The target is the MIP18 family-like domain-containing protein from Companilactobacillus.

Target sequence: MSTNEIKQVLSTIIDPDMEIDIVNLGLIYNIELSDTICKITMTMPTRSCQYGESIVDKIKKTIENLDGVTQCNINLVWTPAWTKEKMTKLARLSLGM

Starting nanobody, numbered sequentially along its chain: EVQLVESGGGVVQPGGSLRLSCAASGFTASDSHMYWYRQAAGIERELIASIFVLGPKLYVDSVKGRFTISRDNSENTMYLQMNSLRAEDTGLYYCARREASLDGGLIGKIYWGQGTLVTVSS

Modelled complex:
Amino acid sequence: MSTNEIKQVLSTIIDPDMEIDIVNLGLIYNIELSDTICKITMTMPTRSCQYGESIVDKIKKTIENLDGVTQCNINLVWTPAWTKEKMTKLARLSLGM
Amino acid sequence: EVQLVESGGGVVQPGGSLRLSCAASGFTASDSHMYWYRQAAGIERELIASIFVLGPKLYVDSVKGRFTISRDNSENTMYLQMNSLRAEDTGLYYCARREASLDGGLIGKIYWGQGTLVTVSS
Repeated sequence: MSTNEIKQVLSTIIDPDMEIDIVNLGLIYNIELSDTICKITMTMPTRSCQYGESIVDKIKKTIENLDGVTQCNINLVWTPAWTKEKMTKLARLSLGM
Repeated sequence: EVQLVESGGGVVQPGGSLRLSCAASGFTASDSHMYWYRQAAGIERELIASIFVLGPKLYVDSVKGRFTISRDNSENTMYLQMNSLRAEDTGLYYCARREASLDGGLIGKIYWGQGTLVTVSS
């Protein structure tokens, strides 16, 4: 299992407000895989996002479902703050930006 | 033109097995994220299995250990091997495709097959 493979799987996690996956939104800051333990450093668009806890839980369950990963730890951070510039070009186009 | 054609559905007894096929044309299956969905009567279509370009596979809990997604690049075909079938597995099974983009993710257009019916009954 590689970090690129984990990133592809994370692209299945959709932000319910924007209807765009969390990878294209630029919410994933770092992915570390040591042996079978995955650590994901990420943020949310705002601290008050009502979906934040459910998205974090879904990420953890999804990554722990993979062969080669026994545990996924989510490090939710607020620095650097998320901005629209973290979105991919594809995500910006899908929103008309 | 992108097309996906499912086959292999049918009537089977509980505990039985079926293999569904999804023949792809107009794109290379190994360059796409590919999926199986199912739809039971009165329920919205649910994702049950995924195979990503780089190789990872995902399954929902209700099918994990019983179903296996795979693809054969020489035949440009994706498969779903369904073992230990239960009455709850009855439904229309759809294959689906998203092109793997440079940025990844699910933003690209999704293409659907027509569906193949699986009925698990005694």

None of these binders has been made or assayed, so all structures and effects on binding are predictions.

## Variant 1

Two binder substitutions, Leu54Gly in CDR2 and Leu106Gly in CDR3, weaken the modelled interaction relative to the starting design. Glycine removes hydrophobic surface and loosens loops, but neither design is placed reliably on the target, so no particular contact can be blamed.

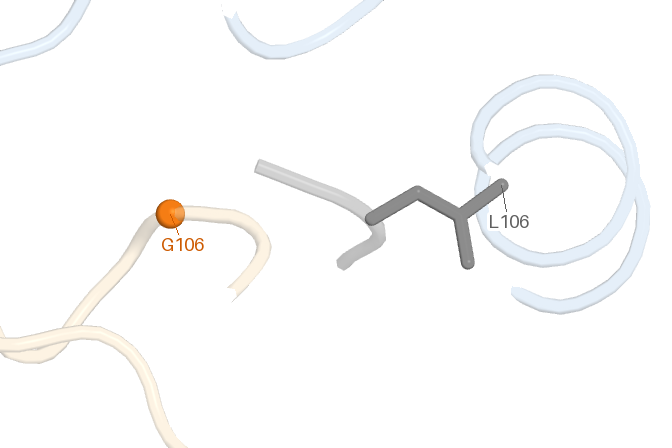
Leu106Gly, with the old binder laid onto the new pose; close-ups show old side chains gray, new ones orange and target residues blue, though none is near enough here. Each close-up shows one of several predicted models, with close polar atoms joined by dashes; the discussion ignores those that don't recur across predictions.

## Variant 2

With Gly105Pro and Ile107Ser in CDR3, the predicted interaction is weaker than at the start. Proline restricts the backbone and serine replaces a hydrophobic group, but the binding geometry is too uncertain to show whether either matters.

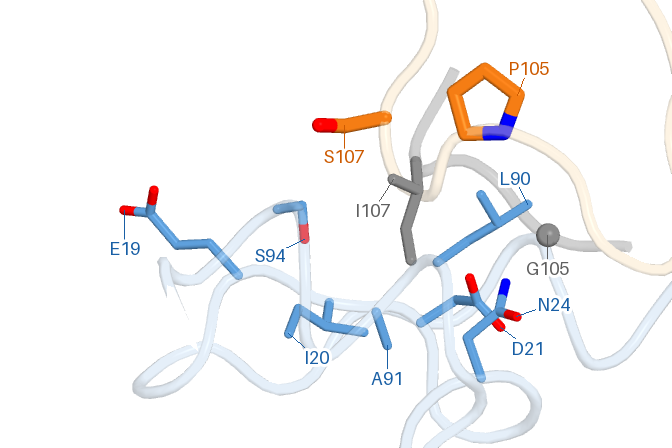
Gly105Pro and Ile107Ser near target residues including Glu19, Asp21 and Leu90.

## Variant 3

Combining Phe52Leu and Leu58Tyr in CDR2 gives a weaker modelled interaction. The pair removes one aromatic ring and adds another; without a dependable pose, contacts offer no explanation.

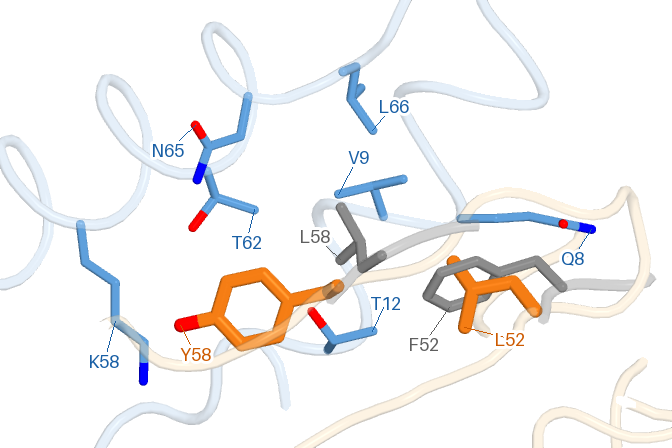
Phe52Leu and Leu58Tyr near target residues including Val9, Thr12, Thr62 and Asn65.

## Variant 4

Leu58Val alone weakens the predicted interaction, and the starting design is kept. The shorter, β-branched valine may reach the target less well, although the pose remains unresolved.

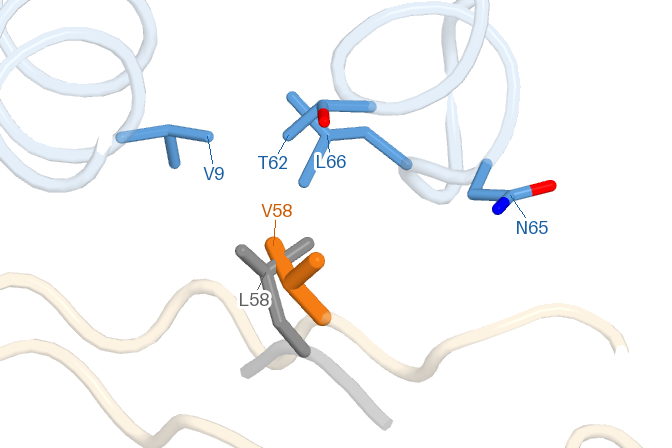
Leu58Val beside target Val9, Thr62, Asn65 and Leu66.

## Variant 5

Val53Thr in CDR2 strengthens the modelled interaction, making this the best design so far. The binder now has a credible pose, in which Thr53 hydrogen-bonds to Gln8 on a target helix. Threonine resembles valine in shape but carries a hydroxyl, which plausibly suits the glutamine amide.

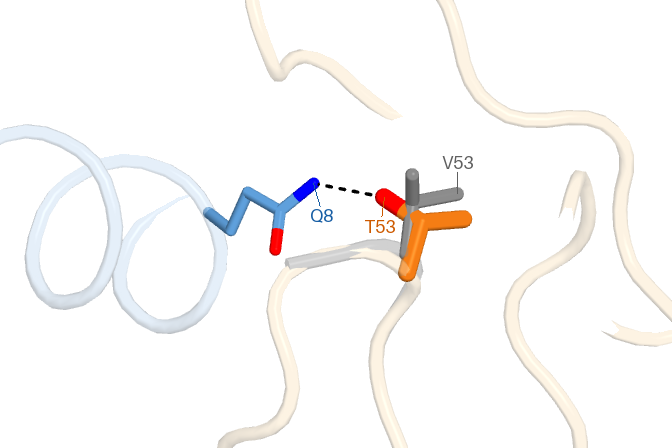
Val53Thr beside target Gln8.

## Variant 6

When Phe52Tyr in CDR2 and Asp103Tyr in CDR3 are added, the modelled interaction gets much stronger, and both are carried forward. Phe52 lay against target Gln8, Val9 and Thr12, and Tyr52 keeps the latter two. Position 103 moves from target Thr88 to Leu90, a hydrophobic partner likely to prefer a ring to a carboxylate.

The binder also shifts. Its Lys57 and Tyr59 form backbone-to-backbone hydrogen bonds with target Asp67 and Asn65, the latter replacing an earlier bond, and its Ile107 reaches target Ile14. Binder Leu54 and Leu58 leave target Asn4 and Val9, respectively. Neither substitution can be credited alone.

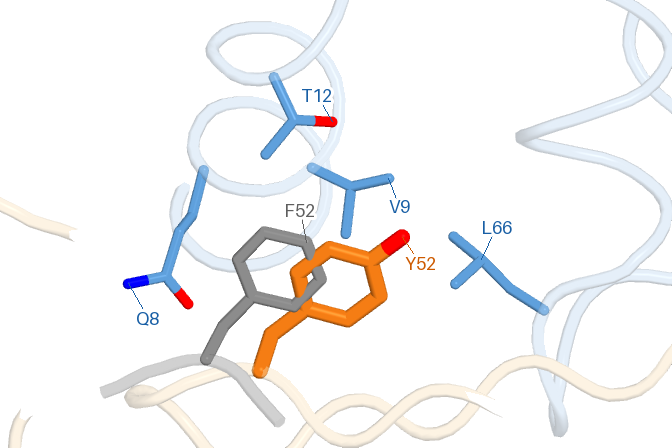
Phe52Tyr with target Gln8, Val9, Thr12 and Leu66.

## Variant 7

Leu54Arg makes the predicted interaction much weaker. Leucine rested on target Glu5 and Gln8, with a backbone hydrogen bond to Gln8, whereas the arginine variant cannot be positioned reliably. Despite the nearby glutamate, this helical surface seems to favor compact nonpolar packing over a long, charged side chain.

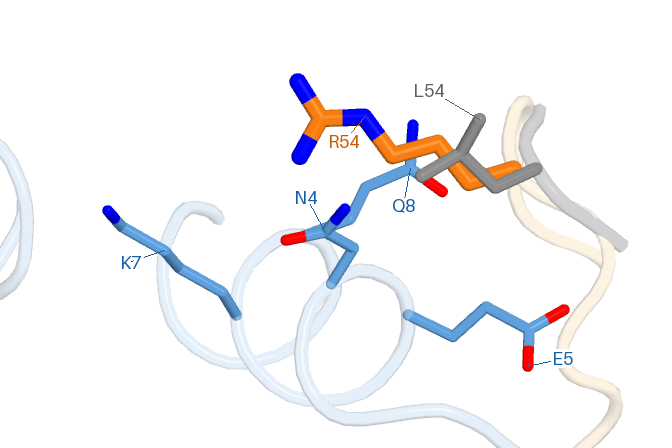
Leu54Arg laid onto the earlier pose, with target Asn4, Glu5, Lys7 and Gln8.

## Variant 8

The substitution Tyr52Met greatly weakens the modelled interaction. Methionine still meets target Val9 and Thr12 and adds Gln8, but the binder moves. Although some contacts form elsewhere, Lys57 loses its backbone bond to target Asp67, and Leu58 leaves target Thr62 and Asn65. A rigid ring at position 52 may help hold CDR2 in register.

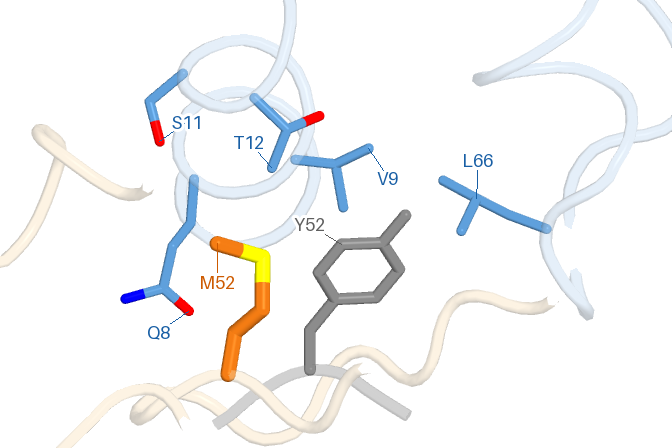
Tyr52Met among target residues including Gln8, Val9 and Thr12.

## Variant 9

Gly104Ile in CDR3 leaves the predicted interaction essentially unchanged and is not retained. Glycine only grazed target Ile20 and Leu90; isoleucine lies against Ile20, Asn24, Ala91 and Ser94, with a backbone hydrogen bond to Ser94. The contacts do not explain why this extra packing brings no benefit.

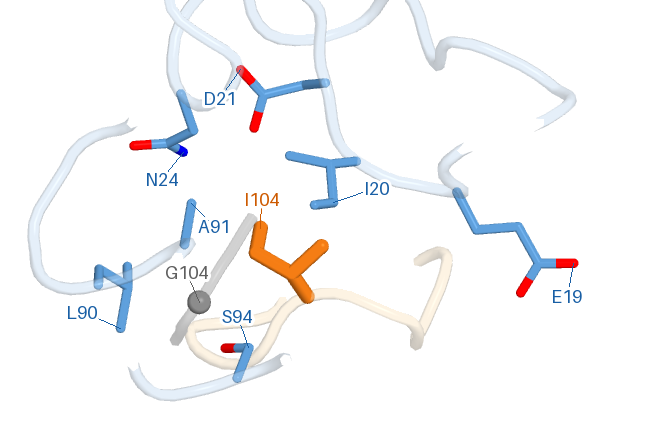
Gly104Ile with target residues including Ile20, Asn24, Ala91 and Ser94.

## Variant 10

With Thr53Val and Tyr103Pro, the modelled interaction stays about the same, and neither is adopted. Valine gives up the hydrogen bond to target Gln8, and proline loses the packing on target Leu90. Neither contact therefore appears indispensable here, even though Thr53 helped earlier.

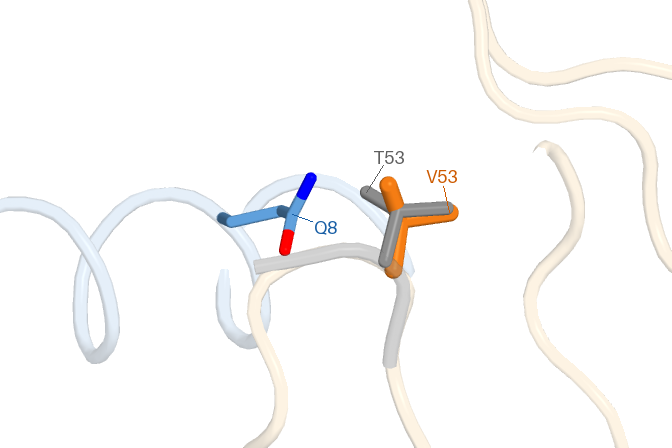
Thr53Val beside target Gln8.

## Variant 11

His33Leu in CDR1, together with Thr53Leu, produces a far weaker predicted interaction. Position 33 moves from target Gln8 to Thr12, Leu53 merely brushes Gln8, and binder Leu54 loses its backbone bond to that residue. New contacts from binder Tyr103 do not compensate. Two leucines may be poor neighbors for the polar Gln8 amide, though their effects cannot be separated.

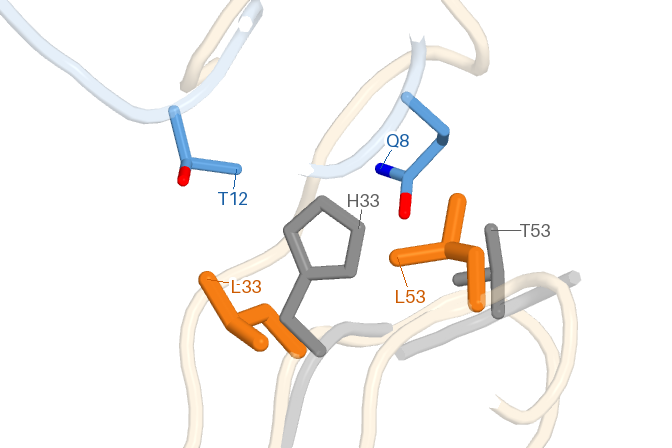
His33Leu and Thr53Leu with target Gln8 and Thr12.

## Variant 12

After Tyr52Val and Leu106Ile, the modelled interaction gets much weaker, and no reliable pose remains. Tyr52 covered target Val9 and Thr12, while Leu106 scarcely reached target Glu19. Loss of the ring is thus the likelier cause, consistent with the methionine variant.

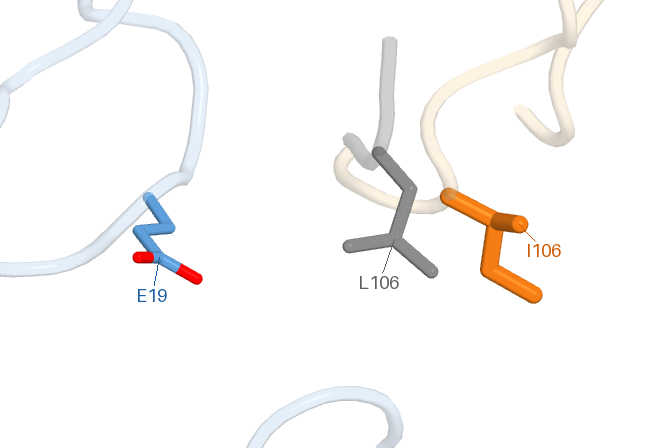
Leu106Ile laid onto the earlier pose, beside target Glu19.

## Variant 13

Pairing Leu54Gln with Tyr59Lys in CDR2 sharply weakens the predicted interaction and leaves the binder's placement uncertain. The original residues engaged two target helices, Leu54 at Glu5 and Gln8 and Tyr59 at Asn65. Because Tyr59 bonded through its backbone, losing the leucine side chain may matter more.

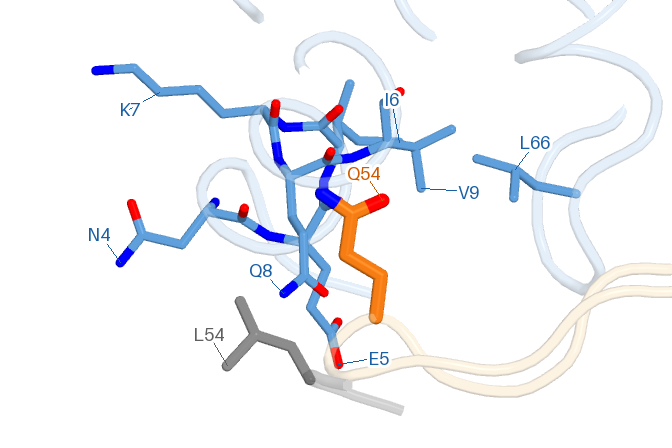
Leu54Gln laid onto the earlier pose, near target residues including Asn4, Glu5 and Gln8.

## Variant 14

Tyr52Phe and Tyr103Ile together make the modelled interaction far weaker. Phenylalanine keeps target Val9 and Thr12 and adds Gln8, but isoleucine hardly reaches target Leu90. The backbone-to-backbone bonds to target Asp67 and Asn65 disappear, and the contacts resemble those preceding variant 6. That rearrangement may explain the loss, which cannot be assigned to either substitution.

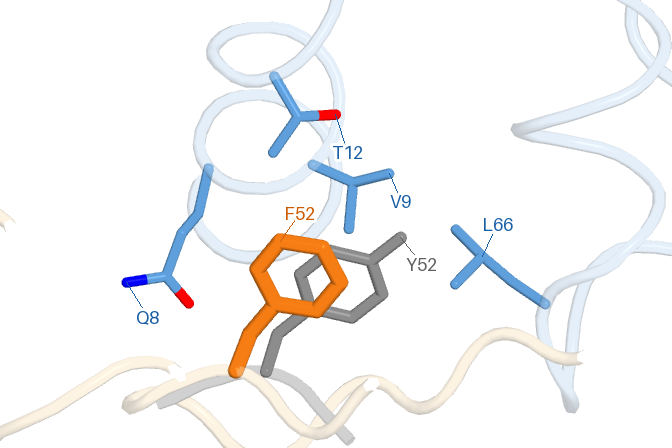
Tyr52Phe with target Gln8, Val9, Thr12 and Leu66.

## Variant 15

With Leu54Ala and Leu58Ile, the predicted interaction weakens greatly, and the pose becomes undefined. Leu54 had covered target Glu5 and Gln8, and Leu58 target Thr62, Asn65 and Leu66. Both replacements are nonpolar, suggesting that size and shape matter as well as hydrophobicity.

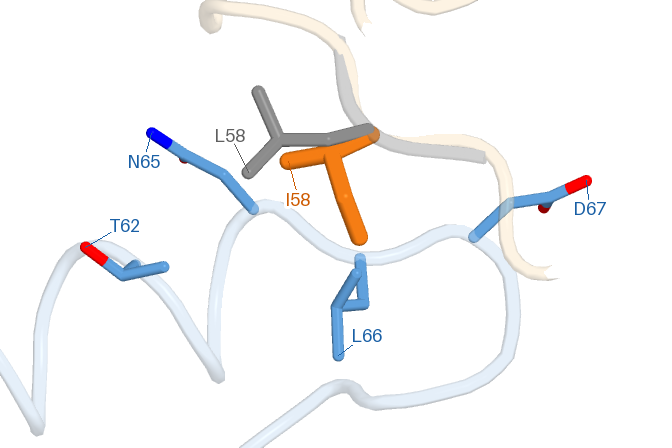
Leu58Ile laid onto the earlier pose, with target Thr62, Asn65, Leu66 and Asp67.

## Variant 16

Tyr59Val and Gly105Arg have little net effect on the modelled interaction, so variant 6 remains the best design so far. Val59 loses the backbone bond to target Asn65, and Arg105 makes no lasting contact where glycine skimmed the surface around target Asp21. Binder Leu106 gains packing on target Asn24, Leu90 and Ala91, perhaps offsetting these losses.

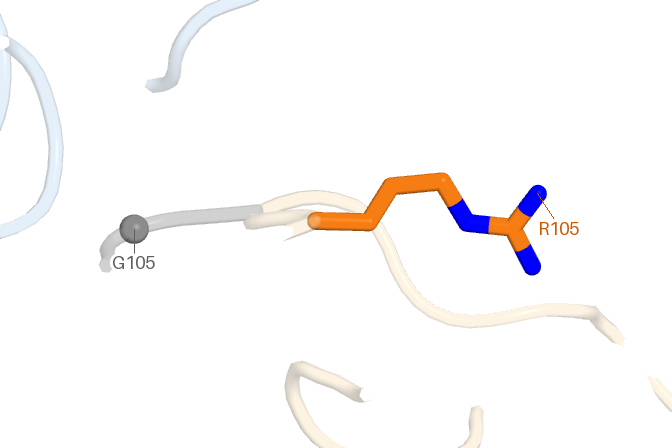
Gly105Arg, with the old binder laid onto the new pose and no target residue near enough to draw.

## Variant 17

Pro56Ala and Leu58Tyr in CDR2 yield a stronger modelled interaction, and both are carried forward. Alanine only lightly touches target Met1, Glu5 and Val9, where proline had packed. Tyr58 keeps target Thr62 and Asn65 but gives up Leu66. Meanwhile, binder Leu54 reaches target Asn4, and binder Tyr59 and framework Asp61 each gain a hydrogen bond to target Asn65.

Removing proline may let the loop settle, while tyrosine may suit the partly polar helix face. Leu58Tyr also appeared in the weaker variant 3, so any benefit may depend on the surrounding sequence.

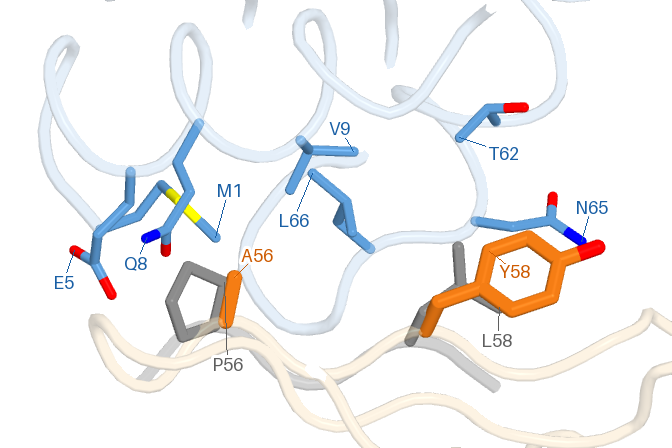
Pro56Ala and Leu58Tyr with target residues including Met1, Glu5, Val9, Thr62 and Asn65.

## Variant 18

Adding Leu54Ile and Lys57Arg in CDR2 weakens the predicted interaction, and both are discarded. Ile54 preserves leucine's contacts with target Asn4, Glu5 and Gln8. Arg57 keeps the backbone bond to target Asp67 and adds a salt bridge to it, while Thr53 gains a backbone bond to target Gln8. These contacts do not account for the result; isoleucine's β-branch may fit less comfortably.

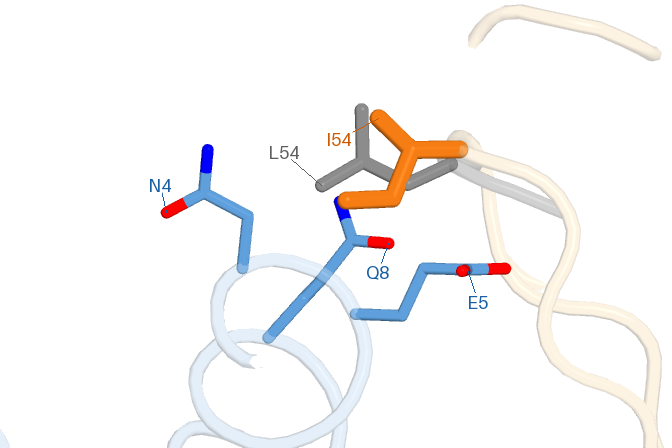
Leu54Ile with target Asn4, Glu5 and Gln8.

## Variant 19

Tyr52Phe with Ile107Gly leaves the modelled interaction about level, and the pair is not kept. Phenylalanine preserves the packing on target Val9 and Thr12, position 107 has no persistent contact before or after, and binder Leu102 gains target Leu90. This suggests that the ring at position 52 matters more than its hydroxyl.

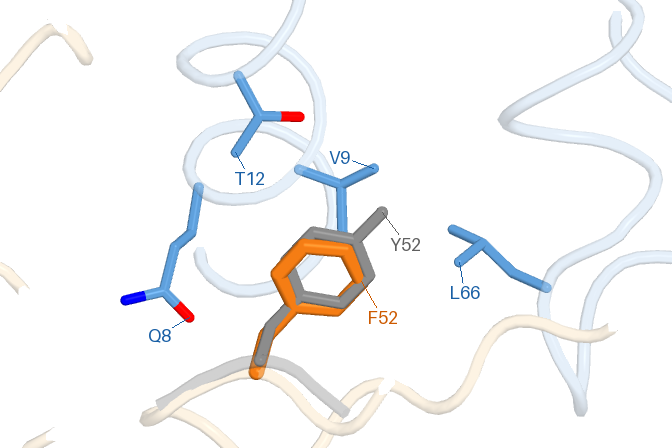
Tyr52Phe beside target Gln8, Val9, Thr12 and Leu66.

## The resulting design

The best design overall is variant 17, which carries Phe52Tyr, Val53Thr, Pro56Ala, Leu58Tyr and Asp103Tyr. Its interface is confidently modelled, and its predicted interaction is much stronger than that of the starting nanobody.

Final sequence: EVQLVESGGGVVQPGGSLRLSCAASGFTASDSHMYWYRQAAGIERELIASIYTLGAKYYVDSVKGRFTISRDNSENTMYLQMNSLRAEDTGLYYCARREASLYGGLIGKIYWGQGTLVTVSS

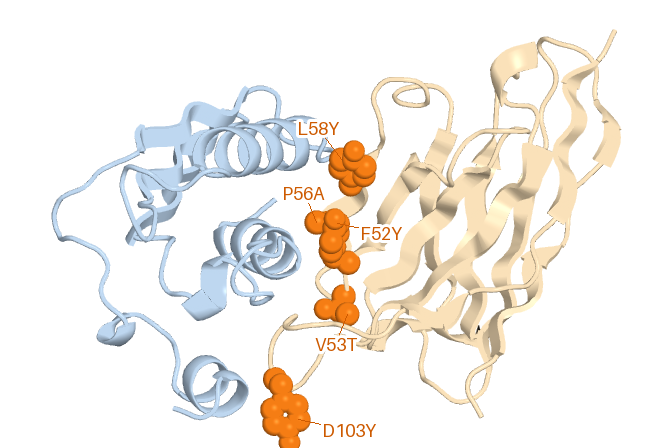
The final complex, with the target pale blue, the binder pale orange and side chains that differ from the start as orange spheres.

The predictions favor an interface carried mainly by CDR2. Against the target's first helix, they favor an aromatic ring at binder position 52 over Val9 and Thr12, and leucine at 54 over Asn4, Glu5 and Gln8. Binder His33 and Thr53 suit target Gln8, although valine can serve at 53. On the neighboring helix, Tyr58, introduced together with Ala56, covers target Thr62 and Asn65, while the backbones of binder residues 57 and 59 pair with target Asp67 and Asn65. Framework Asp61 adds a salt bridge to target Lys61, and framework Lys64 bonds to the backbone of target Glu64.

CDR3 appears more tolerant: its Tyr103, Gly105 and Leu106 meet target Leu90, Asp21 and Ser94, respectively, but extra packing from this loop brings no clear predicted gain. The models argue against nonaromatic residues at 52, replacement of Leu54, β-branched residues at 58 and paired leucines at 33 and 53, with the caution that much of this evidence comes from double substitutions.